# A Nanobody Against a YtkA-like Domain-Containing Protein, One Mutation at a Time

The target is a YtkA-like domain-containing protein from Chloroflexota; the sequence shown may be one domain of it.

Target: MRNLLIIILLLTLVGCRESAQPTPTRAPDAPRLILEVDPDPPAVGEAALLITLTAPDGQPIDGAQITVRGDMNHAGMQPVMGLSAGSESGVYRVPFRWTMGGDWIITVTASLPDGAQIVETFDLSVES

Starting nanobody, numbered sequentially along the chain shown: EVQLVESGGGLVQAGGSLRLSCVASGIVIDNRQMAWYRQPPGNERDWVATILGDRTAYADSVKGRFTVSRDNAKNTLYLQMNSLEPEDTATYYCWDFSNDIWGQGTLVTVSS

Backbone model:
Amino acid sequence: MRNLLIIILLLTLVGCRESAQPTPTRAPDAPRLILEVDPDPPAVGEAALLITLTAPDGQPIDGAQITVRGDMNHAGMQPVMGLSAGSESGVYRVPFRWTMGGDWIITVTASLPDGAQIVETFDLSVES
Amino acid sequence: EVQLVESGGGLVQAGGSLRLSCVASGIVIDNRQMAWYRQPPGNERDWVATILGDRTAYADSVKGRFTVSRDNAKNTLYLQMNSLEPEDTATYYCWDFSNDIWGQGTLVTVSS
Repeated sequence: MRNLLIIILLLTLVGCRESAQPTPTRAPDAPRLILEVDPDPPAVGEAALLITLTAPDGQPIDGAQITVRGDMNHAGMQPVMGLSAGSESGVYRVPFRWTMGGDWIITVTASLPDGAQIVETFDLSVES
Repeated sequence: EVQLVESGGGLVQAGGSLRLSCVASGIVIDNRQMAWYRQPPGNERDWVATILGDRTAYADSVKGRFTVSRDNAKNTLYLQMNSLEPEDTATYYCWDFSNDIWGQGTLVTVSS
């Protein structure tokens, strides 16, 4: 959650509140989703996103459908969508493209074979 | 030179159907990641559908009404649009992921 709406002019220096560090909290029995990017650090051009899904017991989860939406945090730019091409041992490769340098918000949605859905967001800075 | 040319737009009444075509040249579209986007009047261009190999994905607003497909023999991407609503009024663009190339767009107007 963004820490907005405050502030600042009047004063005060300790304003806030907010905060809000949004750390996604999952139940202990929820699957885990890890995102890696290639290249790292990310730069304008073609890329791959690697998503690893594991069950709470550590076993890989295959058979999910991964969709990635990339939005830039300003300027009315259109989103970039990526789809998984498949998986091996719980690792899904998602072809992607960084269309501009800057700050991106990446939303990963995994639709699991049992009908459950996992949504995670990530903030990334992409080099020009 | 890679080019994408959309066609099939026009004026249609709500509840109607249209099929858009995107003819590609300079690339072979088989198995490529391609997408449809749309830009409503006065708004930003937004995502509609993506195809990659056998996989397809759709924006929630069009799921169940729109279908993306391709005909490799004609090197053509299609968007079948059924049960059209006035909110579907937009210029529709196809996009080639690998070359980051857009077509010029085709206008769809859905009247109430």

Everything said here about structure and binding comes from computation, and none of it has been measured.

## 1. L52S/D100K

The starting design is the first current lead. This variant changes two binder residues. Leu52, in CDR2, packs against the target's Leu83, a strand residue. Asp100, in CDR3, lies against the target's Arg97. One mutation puts a small polar side chain at 52, and the other replaces a negative charge with a positive one at 100.

Computed binding goes down sharply, and the starting design remains the lead. The model no longer places the binder reliably, so there are no new contacts to read. A positive charge beside Arg97 is a likely problem, but the two mutations arrive together and their effects cannot be separated.

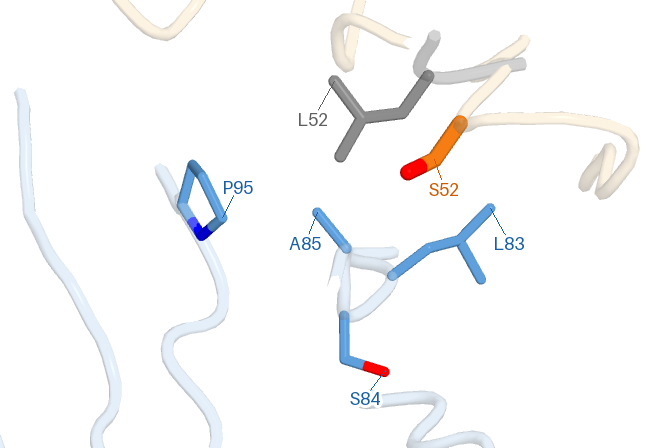
Close-up of L52S, with the old side chain in gray, the new one in orange and the target's Leu83, Ser84, Ala85 and Pro95 in blue. Dashes in these pictures mark polar contacts in a single prediction; the text follows the consensus of the predictions, so the two can differ.

## 2. S98A

Ser98 sits in CDR3, where its backbone hydrogen-bonds to the target's Arg97. The mutation to alanine removes the side chain's hydroxyl group and leaves the backbone in place.

The variant ranks level with the current lead, which stays unchanged. Ala98 makes the same backbone hydrogen bond to Arg97. Since that bond does not come from the side chain, the serine hydroxyl probably contributes little here.

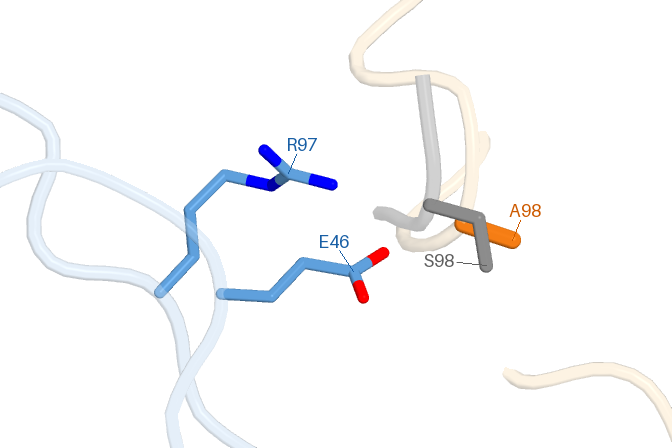
Close-up of S98A, with the target's Glu46 and Arg97.

## 3. A57V

Ala57, at the far end of CDR2, makes a small nonpolar contact with the target's Leu83. Valine is also nonpolar but somewhat larger.

Predicted affinity is essentially unchanged, so the starting design is still the lead. Val57 keeps the contact with Leu83 and adds one with the target's Thr67. The extra contact appears to be worth little in the prediction.

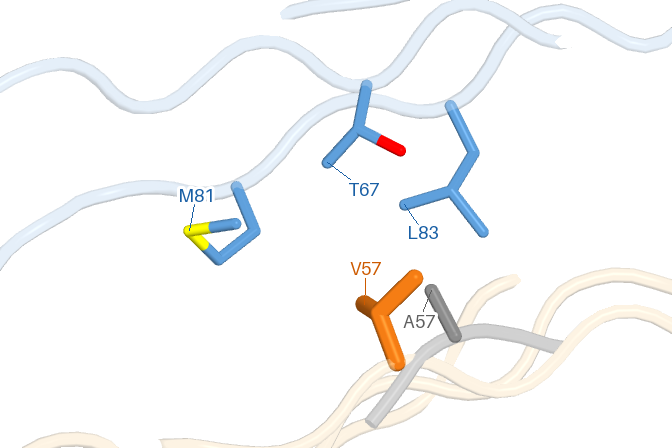
Close-up of A57V, with the target's Thr67, Met81 and Leu83.

## 4. R55F

Arg55, in CDR2, uses its side chain to hydrogen-bond with the target's Ser84, reaching both the backbone and the side chain of that loop residue. The mutation installs phenylalanine, which is large, aromatic and uncharged.

This variant is predicted to bind much more weakly, and it is not carried forward. Its modelled placement on the target is unreliable, so no contacts can be assigned to Phe55. A likely reason is that phenylalanine's side chain cannot replace arginine's hydrogen bonds to Ser84.

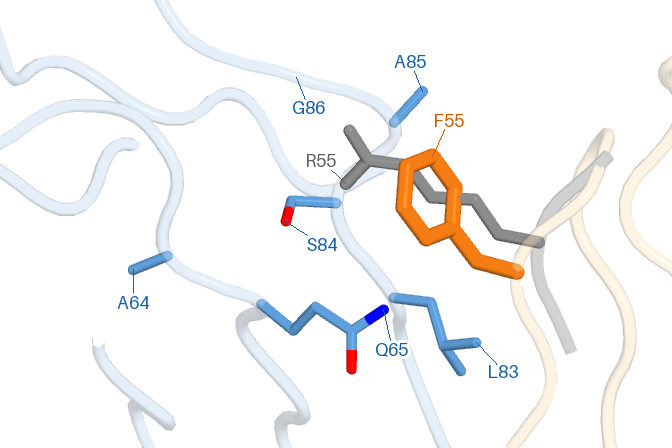
Close-up of R55F, with the target's Ala64, Gln65, Leu83, Ser84, Ala85 and Gly86.

## 5. L52R

Here position 52 changes alone. In the current lead, Leu52 rests against the target's Leu83. Arginine is longer, and it brings a positive charge in place of a purely nonpolar side chain.

The variant outperforms the lead in silico and becomes the current lead. Arg52 now packs against the target's Pro95, while the binder's Trp95, in CDR3, gains a contact with the target's Arg97. The longer side chain may help by reaching a different part of the surface, though these contacts alone do not prove it.

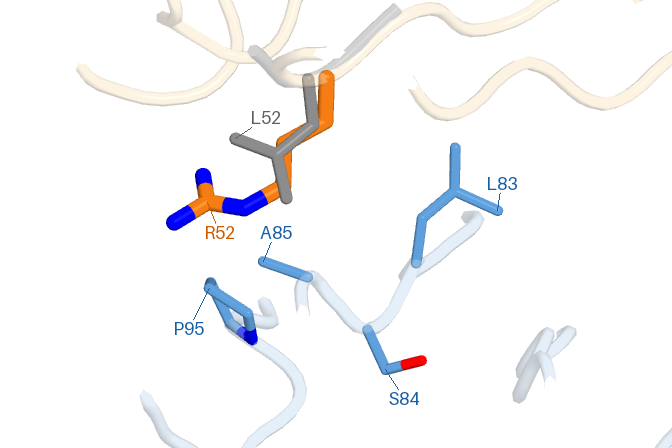
Close-up of L52R, with the target's Leu83, Ser84, Ala85 and Pro95.

## 6. T50Y

Thr50 opens CDR2 and packs against the target's Leu83. Tyrosine replaces this compact side chain with a much larger aromatic one.

Computed binding drops by a large margin, and the lead with Arg52 is kept. The model gives no dependable position for the binder, so Tyr50's surroundings are unknown. The bulk of the aromatic ring is a plausible cause, as it may not fit where threonine does.

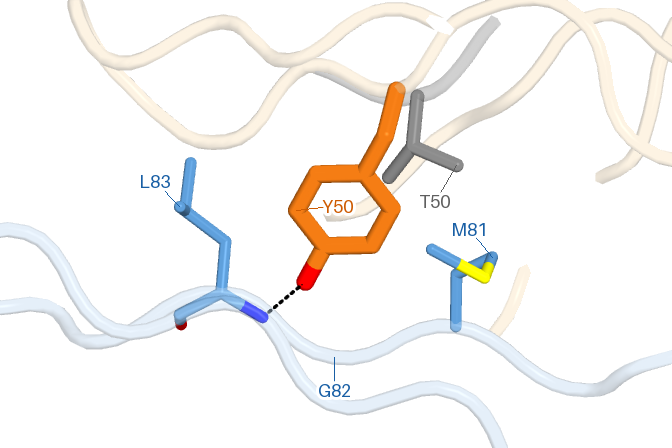
Close-up of T50Y, with the target's Met81, Gly82 and Leu83.

## 7. R55G

In the current lead, Arg55 packs against the target's Gln65 and Leu83, and its side chain hydrogen-bonds to both the backbone and the side chain of Ser84. Glycine has no side chain beyond a hydrogen atom.

The variant ranks far lower, so Arg55 stays. Once more the predicted complex is too uncertain to yield contacts. Glycine can supply neither the packing nor the side-chain hydrogen bonds, which probably accounts for much of the loss.

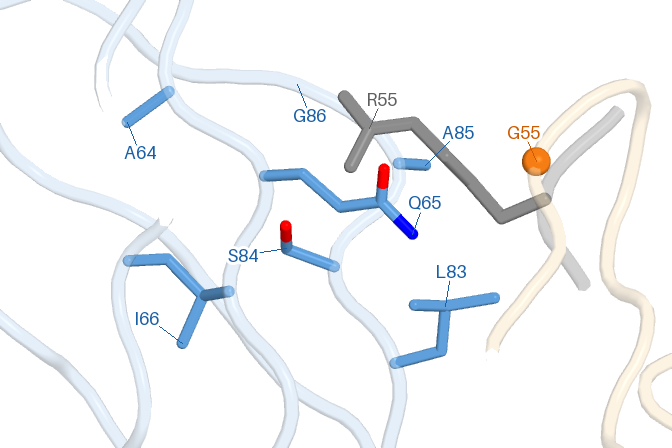
Close-up of R55G, with the target's Ala64, Gln65, Ile66, Leu83, Ser84, Ala85 and Gly86.

## 8. R55F/F97W

Two mutations come together. Arg55 has the contacts just described with Gln65, Leu83 and Ser84. Phe97, in CDR3, packs against the target's Pro95, Phe96 and Arg97, and its backbone hydrogen-bonds to Arg97. Phenylalanine goes in at 55, and the larger aromatic tryptophan at 97.

The pair underperforms the current lead badly in silico, and neither mutation is kept. No trustworthy arrangement of the complex emerges. R55F alone gave a similarly large drop in the starting design, so it may explain this result by itself. What F97W does remains unresolved.

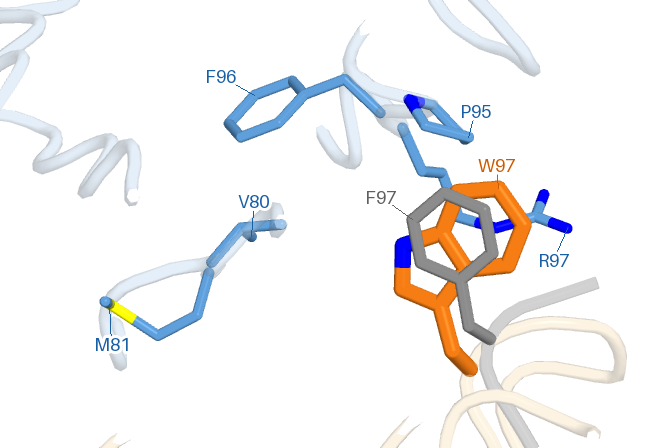
Close-up of F97W, with the target's Val80, Met81, Pro95, Phe96 and Arg97.

## 9. D100N

Asp100 packs against the target's Arg97, bringing a negative charge close to a positive one. Asparagine is nearly the same size and still polar, but it is neutral.

The variant is predicted to bind more weakly, a plain drop, and Asp100 is retained. Asn100 still packs against Arg97, but the binder's Trp95 loses its own contact with that residue. Because size barely changes, the missing negative charge is a reasonable suspect.

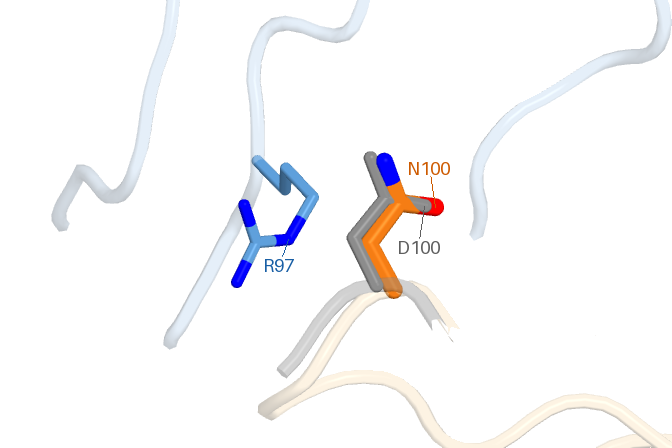
Close-up of D100N, with the target's Arg97.

## 10. R52K

Arg52 packs against the target's Pro95 in the current lead. Lysine keeps the positive charge and much of the length, but ends in a smaller charged group.

Predicted affinity decreases greatly, and the lead keeps Arg52. The binder's position can no longer be modelled with confidence. Positive charge alone therefore seems insufficient at this position; arginine's larger end group may matter too.

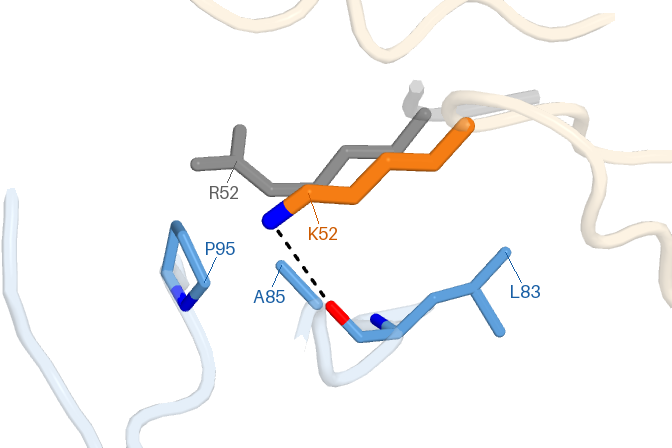
Close-up of R52K, with the target's Leu83, Ala85 and Pro95.

## 11. T50I

Thr50 still packs against the target's Leu83. Isoleucine is a little larger and entirely nonpolar, without tyrosine's aromatic ring.

Computed binding goes up, and this variant takes over as the current lead. Ile50 packs against the target's Met81, Gly82 and Leu83. Nearby, Gln33's side-chain hydrogen bond moves from the backbone of Met81 to that of Leu83. Arg52 gains a hydrogen bond to the backbone of Leu83 and packing on Ala85, while Arg55 gives up its packing on Gln65 and its bond to the backbone of Ser84. The likely benefit is a modestly larger nonpolar side chain facing Met81 and Leu83.

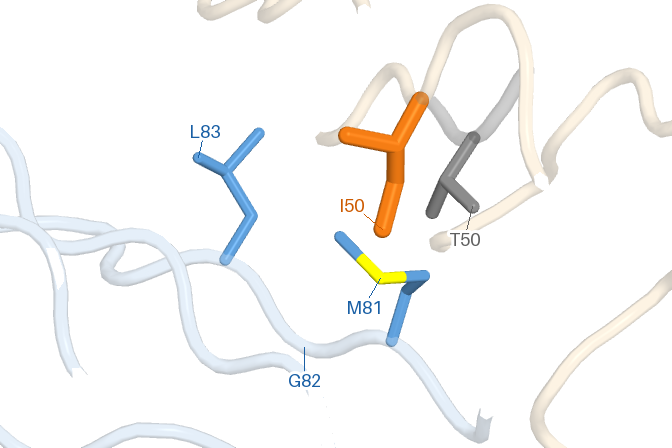
Close-up of T50I, with the target's Met81, Gly82 and Leu83.

## 12. F97L/S98R

These neighbors in CDR3 change together. Phe97 packs against the target's Pro95 and Phe96, and its backbone hydrogen-bonds to Arg97. Ser98 also hydrogen-bonds to Arg97 through its backbone. Leucine is nonpolar but not aromatic; arginine is long and positively charged.

The double variant ranks higher and becomes the current lead. Leu97 packs against Pro95, Phe96 and Arg97, and both backbone hydrogen bonds persist. Elsewhere, Gln33 regains its bond to the backbone of Met81, Arg52 bonds to the backbone of Arg93, and the binder's Trp95 packs against Val80. Ile50 loses its contact with Gly82. Leucine evidently keeps the nonpolar packing without an aromatic ring, but the gain belongs to the pair, and nothing here divides it.

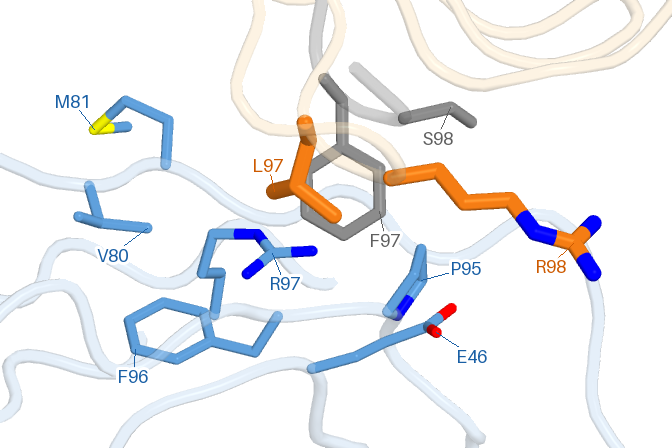
Close-up of F97L/S98R, with the target's Glu46, Val80, Met81, Pro95, Phe96 and Arg97.

## 13. D30R

Asp30 lies in CDR1 and has no steady contact with the target. The mutation to arginine reverses its charge and lengthens the side chain.

The variant is predicted to bind far more weakly, so Asp30 remains in the lead. Arg30 makes no steady target contact either. Two contacts disappear elsewhere: Tyr37's packing on the target's Pro79 and Arg52's hydrogen bond to the backbone of Arg93. Why a residue without contacts of its own has so large an effect is not clear from the model.

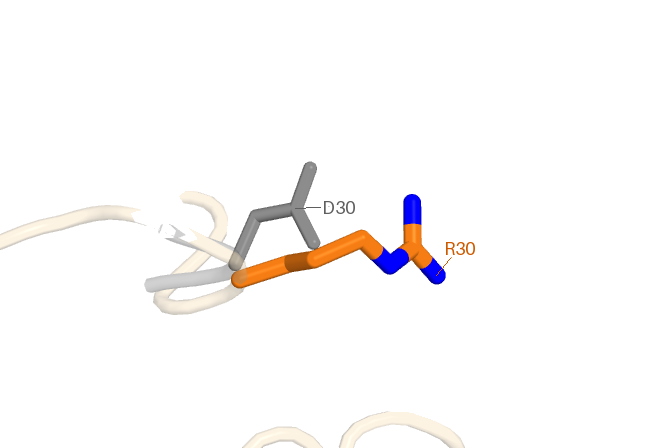
Close-up of D30R, where no target residue is close enough to be drawn.

## 14. I51L

Ile51, in the middle of CDR2, makes only marginal contact with the target's Leu83. Leucine has the same size and nonpolar character, but its side chain branches at a different point.

Computed binding falls steeply, and the lead is unchanged. Leu51 has no steady contact with the target. Arg45 also loses its packing on Gln78, and Arg52 its hydrogen bond to the backbone of Arg93. These losses do not clearly explain such a large drop from so conservative a mutation.

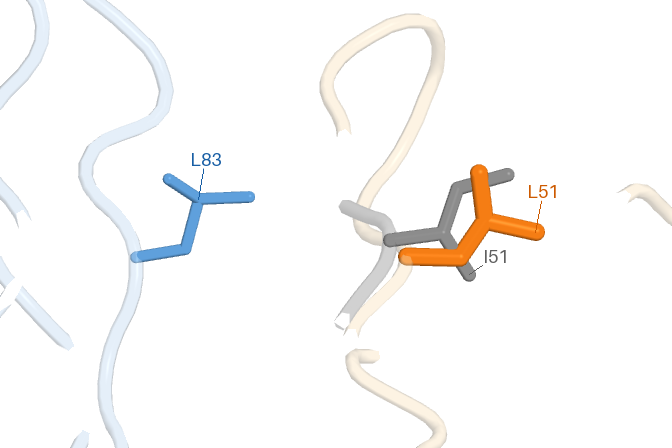
Close-up of I51L, with the target's Leu83.

## 15. L97E

In the current lead, Leu97 packs against the target's Pro95, Phe96 and Arg97, and its backbone hydrogen-bonds to Arg97. Glutamate swaps the nonpolar side chain for a negatively charged one.

The variant scarcely differs from the lead in rank, and Leu97 is kept. Glu97 loses the packing but preserves the backbone hydrogen bond. Gln33's bond shifts from the backbone of Met81 to that of Pro95, and Ile50 regains contact with Gly82. The surviving backbone bond and these small rearrangements may offset the lost packing.

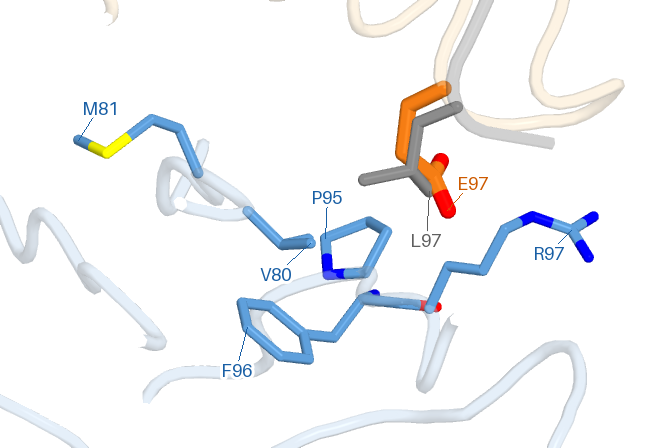
Close-up of L97E, with the target's Val80, Met81, Pro95, Phe96 and Arg97.

## 16. I50T/N99S

Ile50 packs against the target's Met81 and Leu83, while Asn99, in CDR3, has only a fleeting contact with Arg97. The first mutation restores threonine at 50; the second puts a smaller polar residue at 99.

Predicted affinity holds steady, and the current lead stays in place. Thr50 still packs against Met81 and Leu83, and Ser99's contact with Arg97 is as slight as before. Around them, Trp47 gains packing on Pro79, and Arg55 gains packing on Gln65 and a hydrogen bond to the backbone of Ile66. Against that, Tyr37 loses Pro79, Arg45 loses Gln78, and Asp46 loses its salt bridge with Arg69. These gains and losses may roughly cancel, though the pair hides any individual effects.

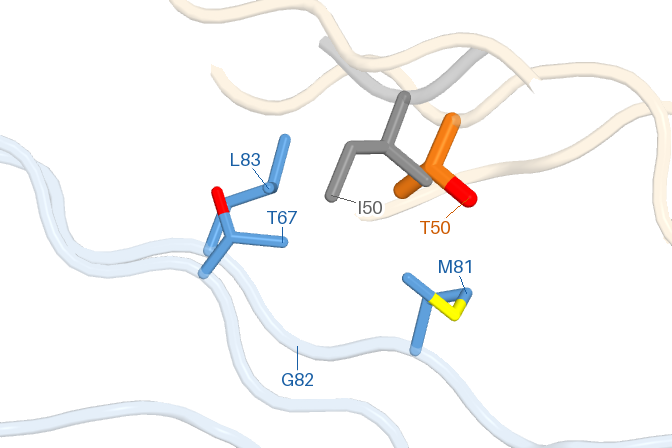
Close-up of I50T, with the target's Thr67, Met81, Gly82 and Leu83.

## The overall best design

The best design is the lead from variant 12, carrying T50I, L52R, F97L and S98R. It ranks far higher than the starting nanobody, and its interface is modelled with confidence.

Final nanobody: EVQLVESGGGLVQAGGSLRLSCVASGIVIDNRQMAWYRQPPGNERDWVAIIRGDRTAYADSVKGRFTVSRDNAKNTLYLQMNSLEPEDTATYYCWDLRNDIWGQGTLVTVSS

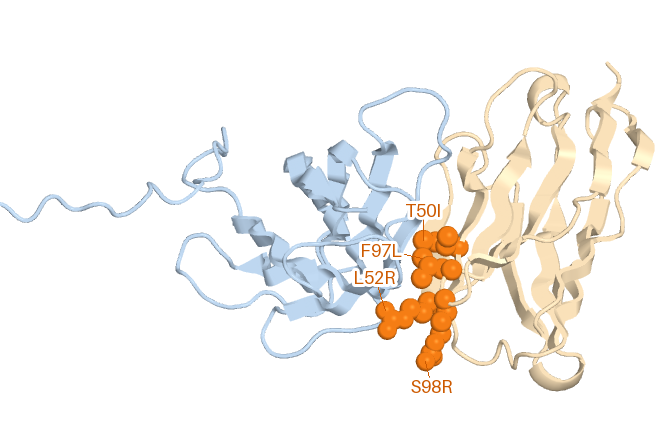
The whole final complex, with the target in pale blue, the binder in pale orange and the side chains that differ from the start as orange spheres.

## What this target wants from a binder

The predictions favor a CDR2 that combines nonpolar packing with well-placed arginines. Position 50 faces the target's Met81 and Leu83 and suits a compact side chain. Isoleucine improves on threonine in one background, although threonine holds level in a later one alongside N99S. Tyrosine is best avoided.

Position 52 favors arginine, which in the final model reaches Leu83, Arg93, Ala85 and Pro95. Leucine ranks lower and lysine much lower, so matching the charge is not enough. Arginine is also the choice at 55, near Leu83, Ser84 and Ala85; both phenylalanine and glycine cost a great deal there.

In CDR3, position 100 calls for aspartate beside the target's Arg97. Neutral asparagine ranks lower, and lysine appears only in a poorly ranked pair. Positions 97 and 98 consistently offer backbone hydrogen bonds to Arg97 wherever the complex is modelled reliably, and their side chains have more freedom. Leucine and glutamate rank alike at 97, as do serine and alanine at 98 in the starting design. The leucine and arginine pair is favored, but its credit remains shared.

Some advice concerns residues with little or no target contact. Asp30 and Ile51 are best left alone, even though the contacts do not explain why. Framework residues Tyr37, Glu44, Asp46, Trp47 and Trp102 also line the final interface, but they are never mutated here, so keeping them is a cautious default rather than a tested lesson.